The target is a YbaY family lipoprotein from Pseudomonadota, or possibly one domain of it. Its site is a surface of β-strands bordered by loops, where charged side chains lie among hydrophobic ones. The binder was a 78-residue minibinder, and each variant of it was compared with the running best. All structures and binding effects described here are model predictions, and experiments might show something different.

Target sequence: MAKIEGTVFYRERIALPPNAVVEIQLEDVSRADAMATVMATLTLNSENGPPYAFSIDYDPARIDSRMTYALRASIRVDDKLMFTTMDYTDPFSGNPVSVLVRRVPSNP

Starting binder sequence: QEKKRRNALVFLSENGRIVAVLLEDENGDYDSALSYAPKAYINSAKQDEDGDYYLEVDGVDYYIDADDYDAVYDLVYN

Modelled complex:
């Protein structure tokens, strides 16, 4: 097994309660006409605020240099989506990887 | 009486690929995100009689920002 280490963070000045749930997924996003294939997933129940440190294990034998991979992350509070990735994040661009999430708009 | 309509939010990478589409549910919450392959889920992209743009997912119409329409149209039809 290999590891991708990094953090999930946001730039908004918003404090989340300690029951926030962070989900991170390594996906094969090579095909625009099909669902992304989930290669690995991790769920964090962090009591600390951002940046949320993570280490996700994956099978390096499943990585194909001809394919395109992405990290996707979300933060939920009481099952409500609060933040999600809105930009491409290359999981193999370096170590550690910083995963930016942005605030999901809310209605009144 | 004004009809409620649902909205969707479209997000693009630097390369113009749709990274996320957030779909509004009946309560006004954006609880569903289509991942990197929204072409597999978006049935059509159209303009209504008032000039507003929308996309269709699973039989439901979602209105989008006009600035995103060209990217959604190109994804769906090209």
């Amino acid at each position: 097994m290999a590891k991708i280490e990094g953090t999930v963070f946001y730039r908004e000045r918003i404090a989340l309660p300690p029951n926030a749930v962070v989900e991170i997924q390594l996906e094969d996003v090579s095909r625009a006409d099909a669902m992304a294939t989930v290669m690995a997933t991790l769920t964090l129940n962090s009591e600390n605020g951002p940046p949320y440190a993570f280490s996700i294990d994956y099978d390096p034998a499943r990585i194909d240099s001809r394919m395109t991979y992405a990290l996707r992350a979300s933060i939920r509070v009481d099952d409500k989506l609060m933040f999600t990735t809105m930009d491409y994040t290359d999981p193999f661009s370096g170590n550690p990887v910083s995963v930016l999430v942005r605030r999901v708009p809310s209605n009144p | 009486q004004e009809k409620k309509r649902r909205n969707a939010l479209v997000f693009l990478s630097e390369n113009g690929r749709i990274v996320a589409v957030l779909l509004e549910d009946e309560n006004g919450d954006y609880d569903s995100a289509l991942s990197y392959a929204p072409k597999a889920y978006i049935n059509s992209a159209k303009q209504d009689e008032d000039g507003d743009y929308y996309l269709e997912v699973d039989g439901v119409d979602y209105y989008i920002d006009a600035d995103d329409y060209d990217a959604v149209y190109d994804l769906v039809y090209n």

The first variant, Y30M+Y36F, scored far below the starting design. Binder Tyr30 had rested on the target's Val104 and Pro105, and binder Tyr36 on its Val29, Ala70 and Tyr88. The substitutions removed a ring from one patch and a hydroxyl from the other, but the variant could not be placed reliably, so neither loss could be singled out.

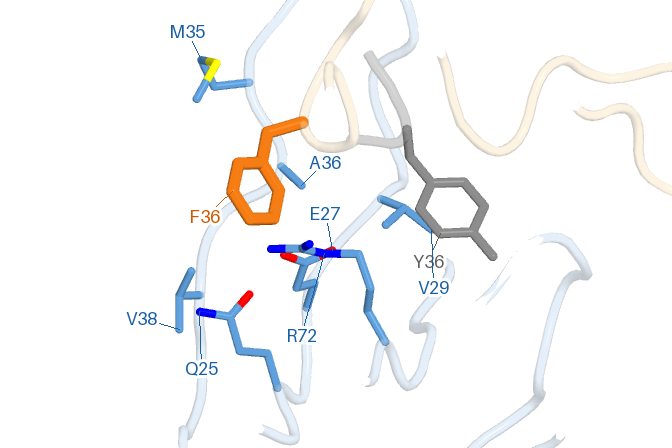
Y36F laid onto the earlier pose near target Glu27, Val29 and Arg72, with the old side chain gray, the new one orange and target residues blue. Dashes in these pictures mark polar contacts in a single prediction; the text counts only contacts that most of the models share.

With F11I+R17N+D52E, predicted affinity decreased sharply. Binder Phe11 had lain against target Met86, while binder Arg17 touched target Val29 and hydrogen-bonded to its backbone. Position 52 had no steady contact. The smaller replacements at 11 and 17 may have fallen short of their partners, though no dependable pose emerged.

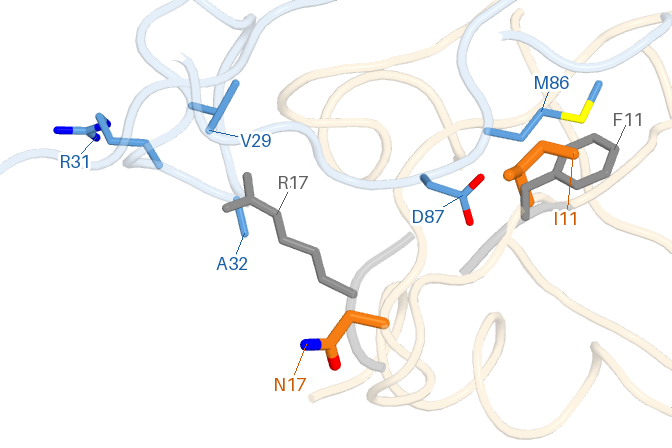
R17N and F11I laid onto the earlier pose, near target Val29 and Met86.

A20F+Y30L also scored far below the start, and its pose was uncertain. Binder Ala20 had only grazed target Thr85, so phenylalanine may have been too bulky there. Leucine at 30 also gave up the flat ring that had met target Pro105.

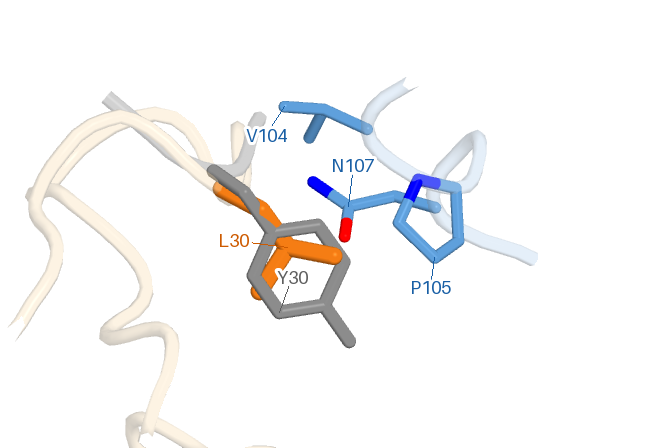
Y30L beside target Val104, Pro105 and Asn107.

R17V+G28T decreased predicted affinity. Binder Gly28 had made a backbone hydrogen bond to target Asn107, and a β-branched threonine could have restricted that backbone. Valine could not offer arginine's side-chain hydrogen bond. Without a reliable pose, both explanations remained conjecture.

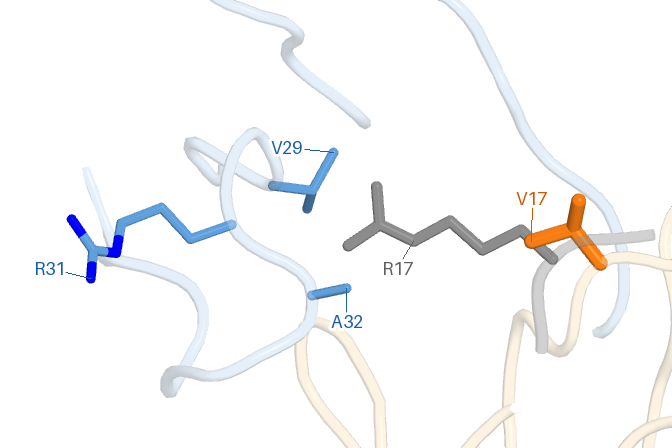
R17V laid onto the earlier pose, near target Val29, Arg31 and Ala32.

For R17N+Y30K+A37Y, the decrease in predicted affinity was large. Binder Ala37 had nestled among the target's Ala32, Ala34 and Met35, where tyrosine might not fit. The contacts of binder Arg17 and Tyr30 were also at stake, and no convincing complex was found.

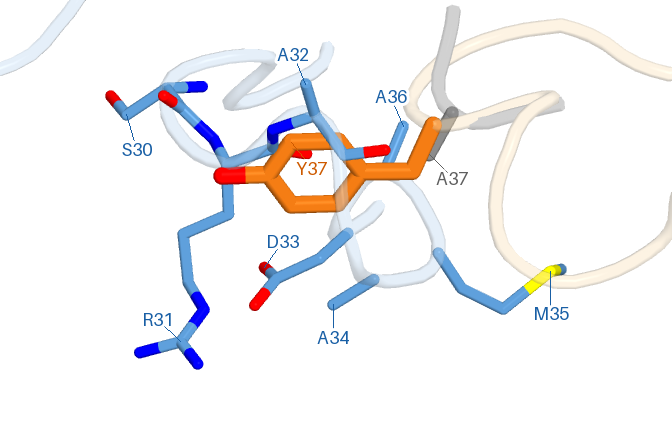
A37Y laid onto the earlier pose, against the target loop from Ser30 to Ala36.

R17Y+L34P+K39S left predicted affinity essentially unchanged. Binder Ser39 kept lysine's contact with target Asp33 and added hydrogen bonds to the backbone of target Ala32 and Asp33. Binder Tyr17 lost arginine's hold on target Val29, and Pro34 found no steady partner. Gains and losses may have cancelled, and the starting design was retained.

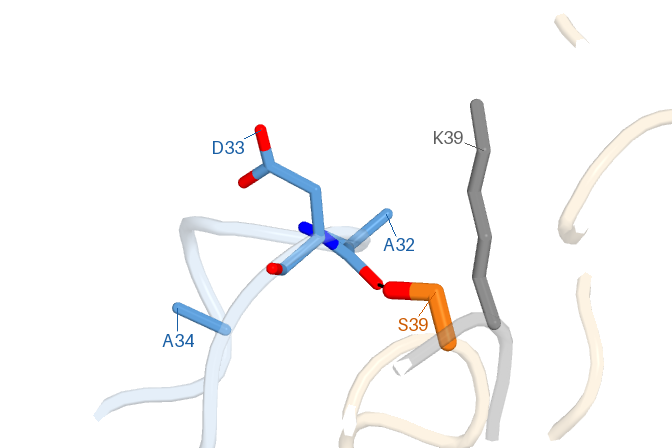
K39S beside target Ala32, Asp33 and Ala34.

L12Y+V19A+G28A scored far below the start. Alanine shortened binder Val19, which had leaned on target Asp87, and replaced the flexible glycine bonded to target Asn107. Binder Leu12 had made no lasting contact. The variant had no trustworthy pose from which to separate these effects.

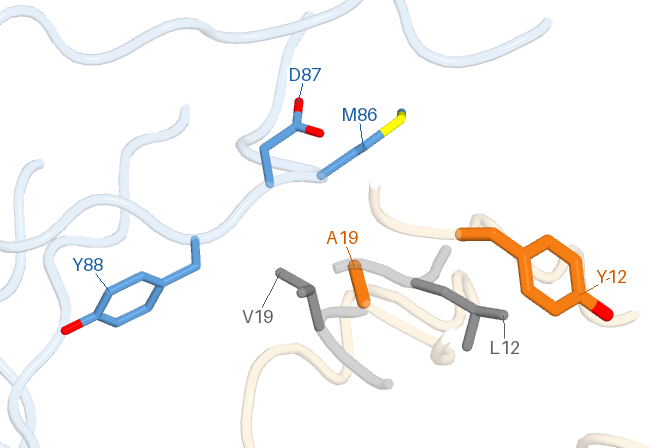
V19A and L12Y near target Met86, Asp87 and Tyr88.

S32L+L34P increased predicted affinity and became the running best. Neither binder position had touched the target steadily before. Leu32 now brushed the target's Arg72, Arg76, Leu81 and Thr84, and Pro34 brushed its Met35. Added hydrophobic surface and a stiffer loop were plausible reasons, although the contacts were light. L34P had already appeared in a neutral variant, which hinted that Leu32 or the pairing mattered.

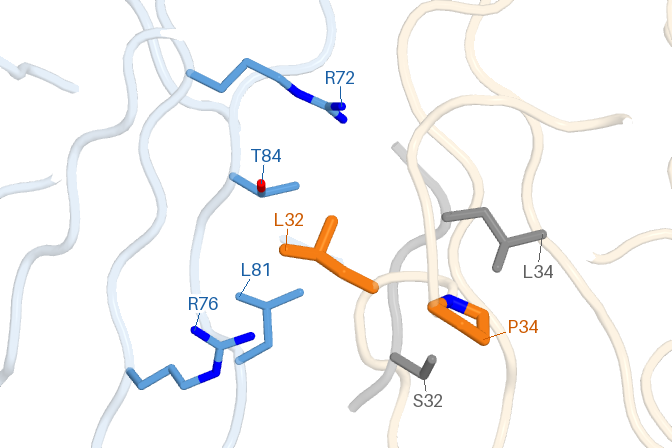
S32L and L34P, with target Arg72, Arg76, Leu81 and Thr84.

A20P+L32V+Y36F scored above that design and was carried forward. The pose shifted, and binder Pro20 settled on target Met86, while Val32 made firmer contact with target Leu81. Binder residue 36, which as tyrosine had by then lain against target Glu27 and Arg72, moved as phenylalanine to target Ala34 and Met35, a nonpolar setting suited to a ring without a hydroxyl.

Binder Ser13 and Glu14 also engaged the target's Asp87–Tyr88 segment as binder Val19 left it. Y36F had been part of an earlier large decrease, so its value probably depended on the accompanying residues.

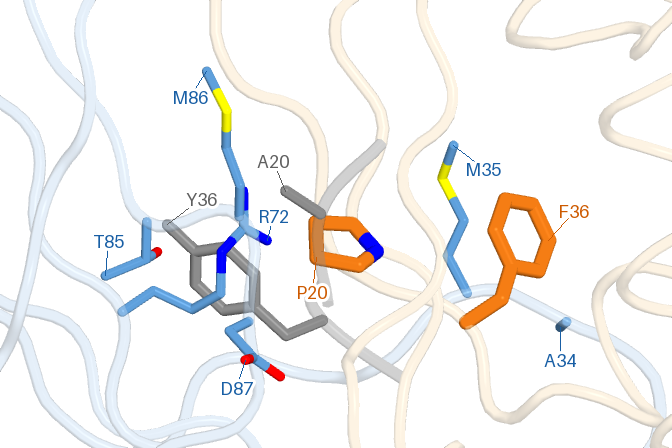
Y36F and A20P with target Ala34, Met35 and Met86, the old binder laid onto the new pose.

R17M+G28H scored level with the running best and was not kept. Binder Met17 still lay against target Tyr88 but lost arginine's hydrogen bond to target Thr68, suggesting that this bond contributed little. Binder His28 preserved the backbone bond to target Asn107, so glycine was not essential in this pose.

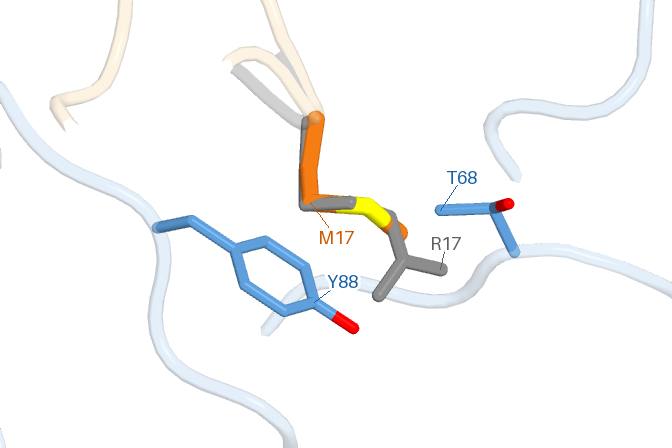
R17M beside target Thr68 and Tyr88.

Predicted affinity decreased steeply with F11L+D29W+A40I. Binder Leu11 still reached target Met86, but Trp29 could only lean on target Lys80, where aspartate had formed a salt bridge. Binder Ile40 lost alanine's backbone-to-backbone hydrogen bond with target Ala32, perhaps because its branched side chain held the chains apart. Hydrogen bonds to target Thr68, Asp87 and Asn107 disappeared too.

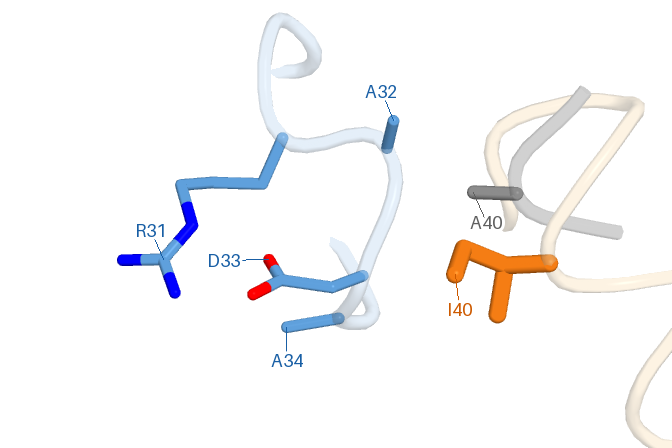
A40I against the target loop from Arg31 to Ala34.

E2P+N15D+I18L increased predicted affinity, giving a new running best. The contacts did not explain why. Binder position 2 had no steady partner, and Leu18 covered the same target residues as isoleucine had: Val29, Ala70 and Tyr88. Binder Asp15 even brought a like charge close to target Asp87. Leucine may have fitted its hydrophobic patch better, but that was not tested alone.

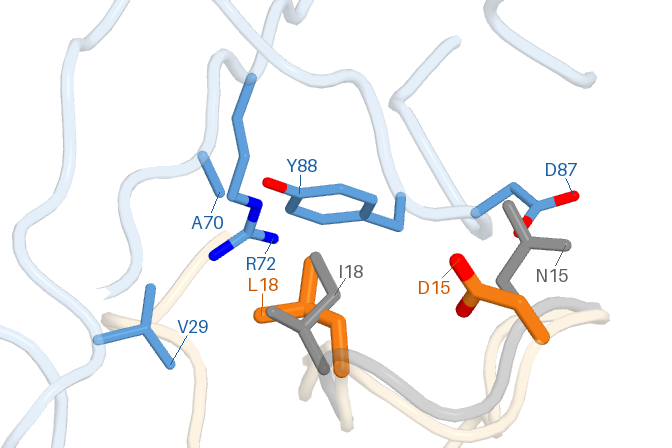
I18L and N15D, with target Val29, Ala70, Asp87 and Tyr88.

F11G+S35Q+A40M scored far below the new running best. Glycine removed the binder ring that had covered target Met86. Binder Ser35 had hydrogen-bonded to target Glu27 and Arg72 and to the backbone of target Ala36, and the longer glutamine lost the Glu27 bonds. Binder Met40 lost the backbone bond to target Ala32. The pose shifted, and new backbone bonds from binder Leu12 apparently did not compensate.

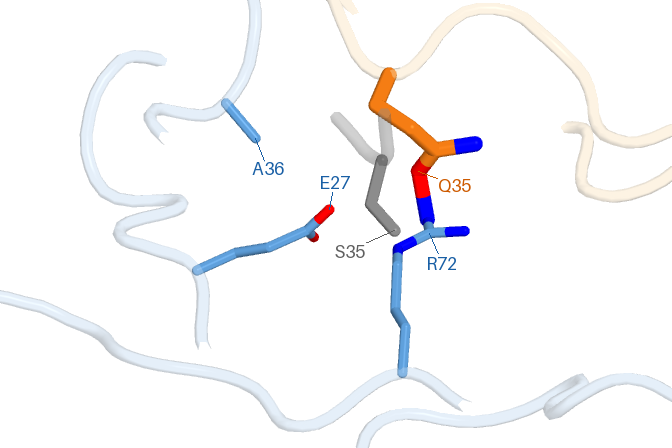
S35Q among target Glu27, Ala36 and Arg72.

Y30F+V32L+S35N brought a large decrease in predicted affinity. Binder Phe30, like the tyrosine at this stage, only skimmed the target. Binder Asn35 kept the bonds to target Glu27 but lost the one to Arg72, suggesting that serine's small hydroxyl was better placed to serve both. Binder Leu32 spread onto target Arg72 and Thr84, while binder Leu18 and Leu22 lost target Ala70 and Thr84, respectively. Leucine had been accommodated at 32 earlier, but may have crowded the newer pose.

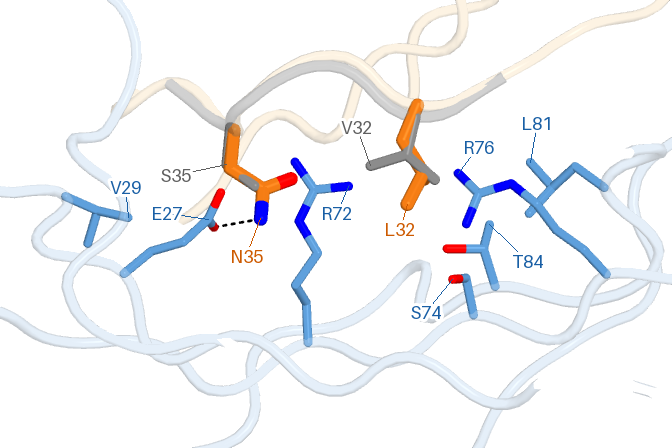
S35N and V32L, with target Glu27, Arg72, Leu81 and Thr84.

R17M+F36I+K39A scored well below the running best, by a wide margin. Binder Met17 kept its contact with target Tyr88, and position 39 barely met the target before or after. Binder Ile36 retained target Met35 but lost Ala34, and binder Leu18 slipped off target Ala70. Since R17M had occurred in a neutral variant, the missing aromatic ring was the likeliest cause.

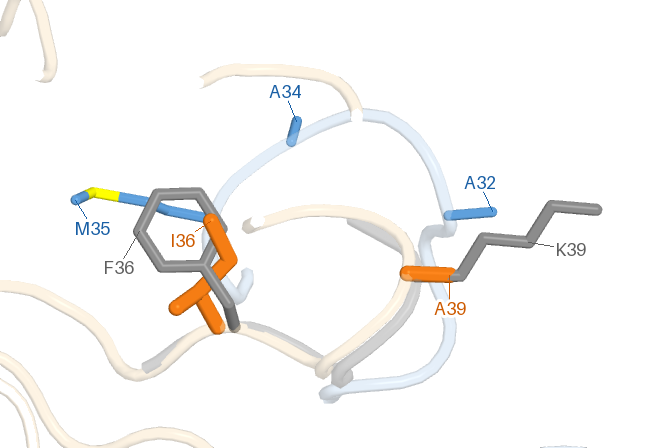
F36I and K39A near target Ala32, Ala34 and Met35.

With L9Y+A33L+A40S, predicted affinity decreased. Binder Tyr9 stayed on target Pro105, and binder Leu33 kept its backbone bond to target Arg72 while adding contact with Met35. Binder Ser40 hydrogen-bonded to the backbone of target Ala32 but lost alanine's snug contact with Ala32 and Asp33. That loss, and a looser hold on target Asp87 and Tyr88, may have outweighed a regained salt bridge to target Lys80.

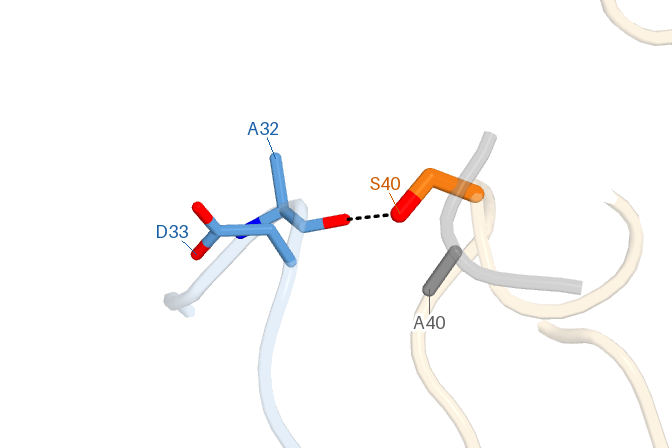
A40S beside target Ala32 and Asp33, the old binder laid onto the new pose.

L9Q+S13Y+V32L scored far below the running best. Polar Gln9 of the binder gave up leucine's contact with target Pro105, and Leu32 moved from target Leu81 to Arg72. Binder Tyr13 stretched across target Thr85 to Tyr88 and hydrogen-bonded to Thr85. Its bulk may have displaced its neighbours, since binder Glu14 lost its backbone bond to target Asp87 and binder Leu18 left target Ala70.

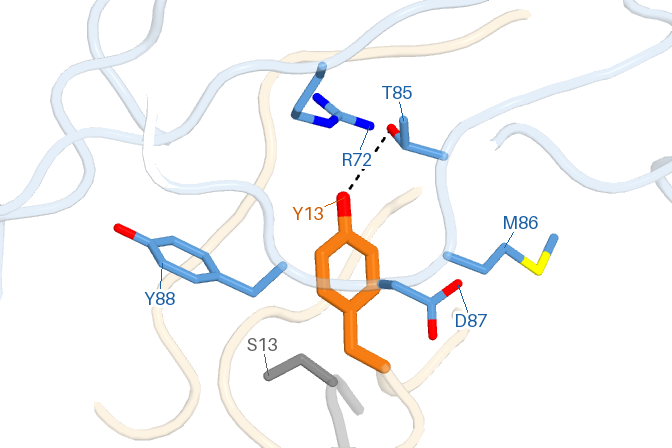
S13Y beside target Thr85, Met86, Asp87 and Tyr88.

P34L+A40P decreased predicted affinity greatly. Binder Pro34 had sat against target Met35 and Ala36, whereas leucine merely grazed Met35. Binder Pro40 lost the backbone bond to target Ala32, as might be expected of a residue with no amide hydrogen. Binder Leu18 and Leu22 also lost contacts, suggesting that the disturbance spread across the interface.

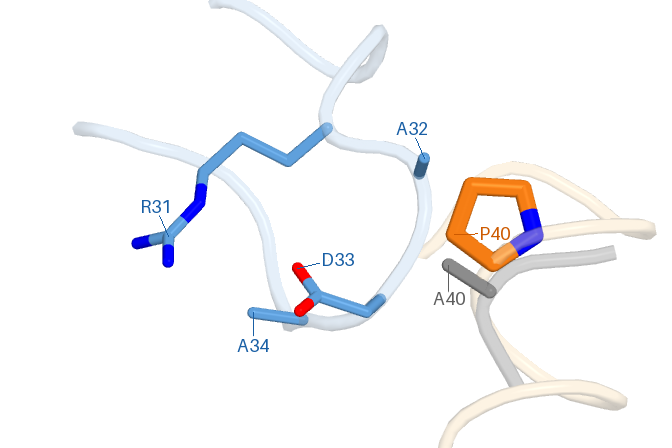
A40P against the target loop from Arg31 to Ala34.

The best design overall was therefore the one produced by E2P+N15D+I18L. It differed from the start by E2P+N15D+I18L+A20P+S32V+L34P+Y36F, scored far above it, and had a confidently predicted interface.

Final binder sequence: QPKKRRNALVFLSEDGRLVPVLLEDENGDYDVAPSFAPKAYINSAKQDEDGDYYLEVDGVDYYIDADDYDAVYDLVYN

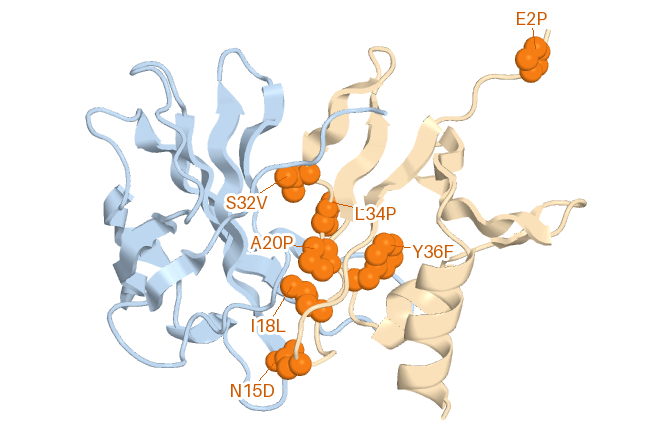
The whole final complex, with the target pale blue, the binder pale orange and the side chains that differ from the start as orange spheres.

Because substitutions were always combined, preferences at single positions remained inferences. The predictions favored nonpolar cover for several separate target patches: binder Leu18 on Val29, Ala70 and Tyr88; binder Phe11 and Pro20 on Met86; binder Leu9 on Pro105; and binder Leu22 and compact Val32 around Leu81. At the target's Ala34–Ala36 loop, they favored a rigid proline at binder position 34 and an aromatic ring at 36.

The favored polar contacts came largely from small residues and backbone. Binder Ser35 linked target Glu27, Arg72 and Ala36, and the backbones of binder Glu14, Ala33 and Ala40 bonded to target Asp87, Arg72 and Ala32, respectively. Binder Asp31 added a salt bridge to target Arg76, though it was never varied.

In this pose, the predictions argued against enlarging binder Ser13, Val32 or Ser35, replacing Ala40, removing the rings at 11 and 36, or putting glutamine at 9. They favored side chains just large enough to meet their patch while leaving the backbone hydrogen bonds intact.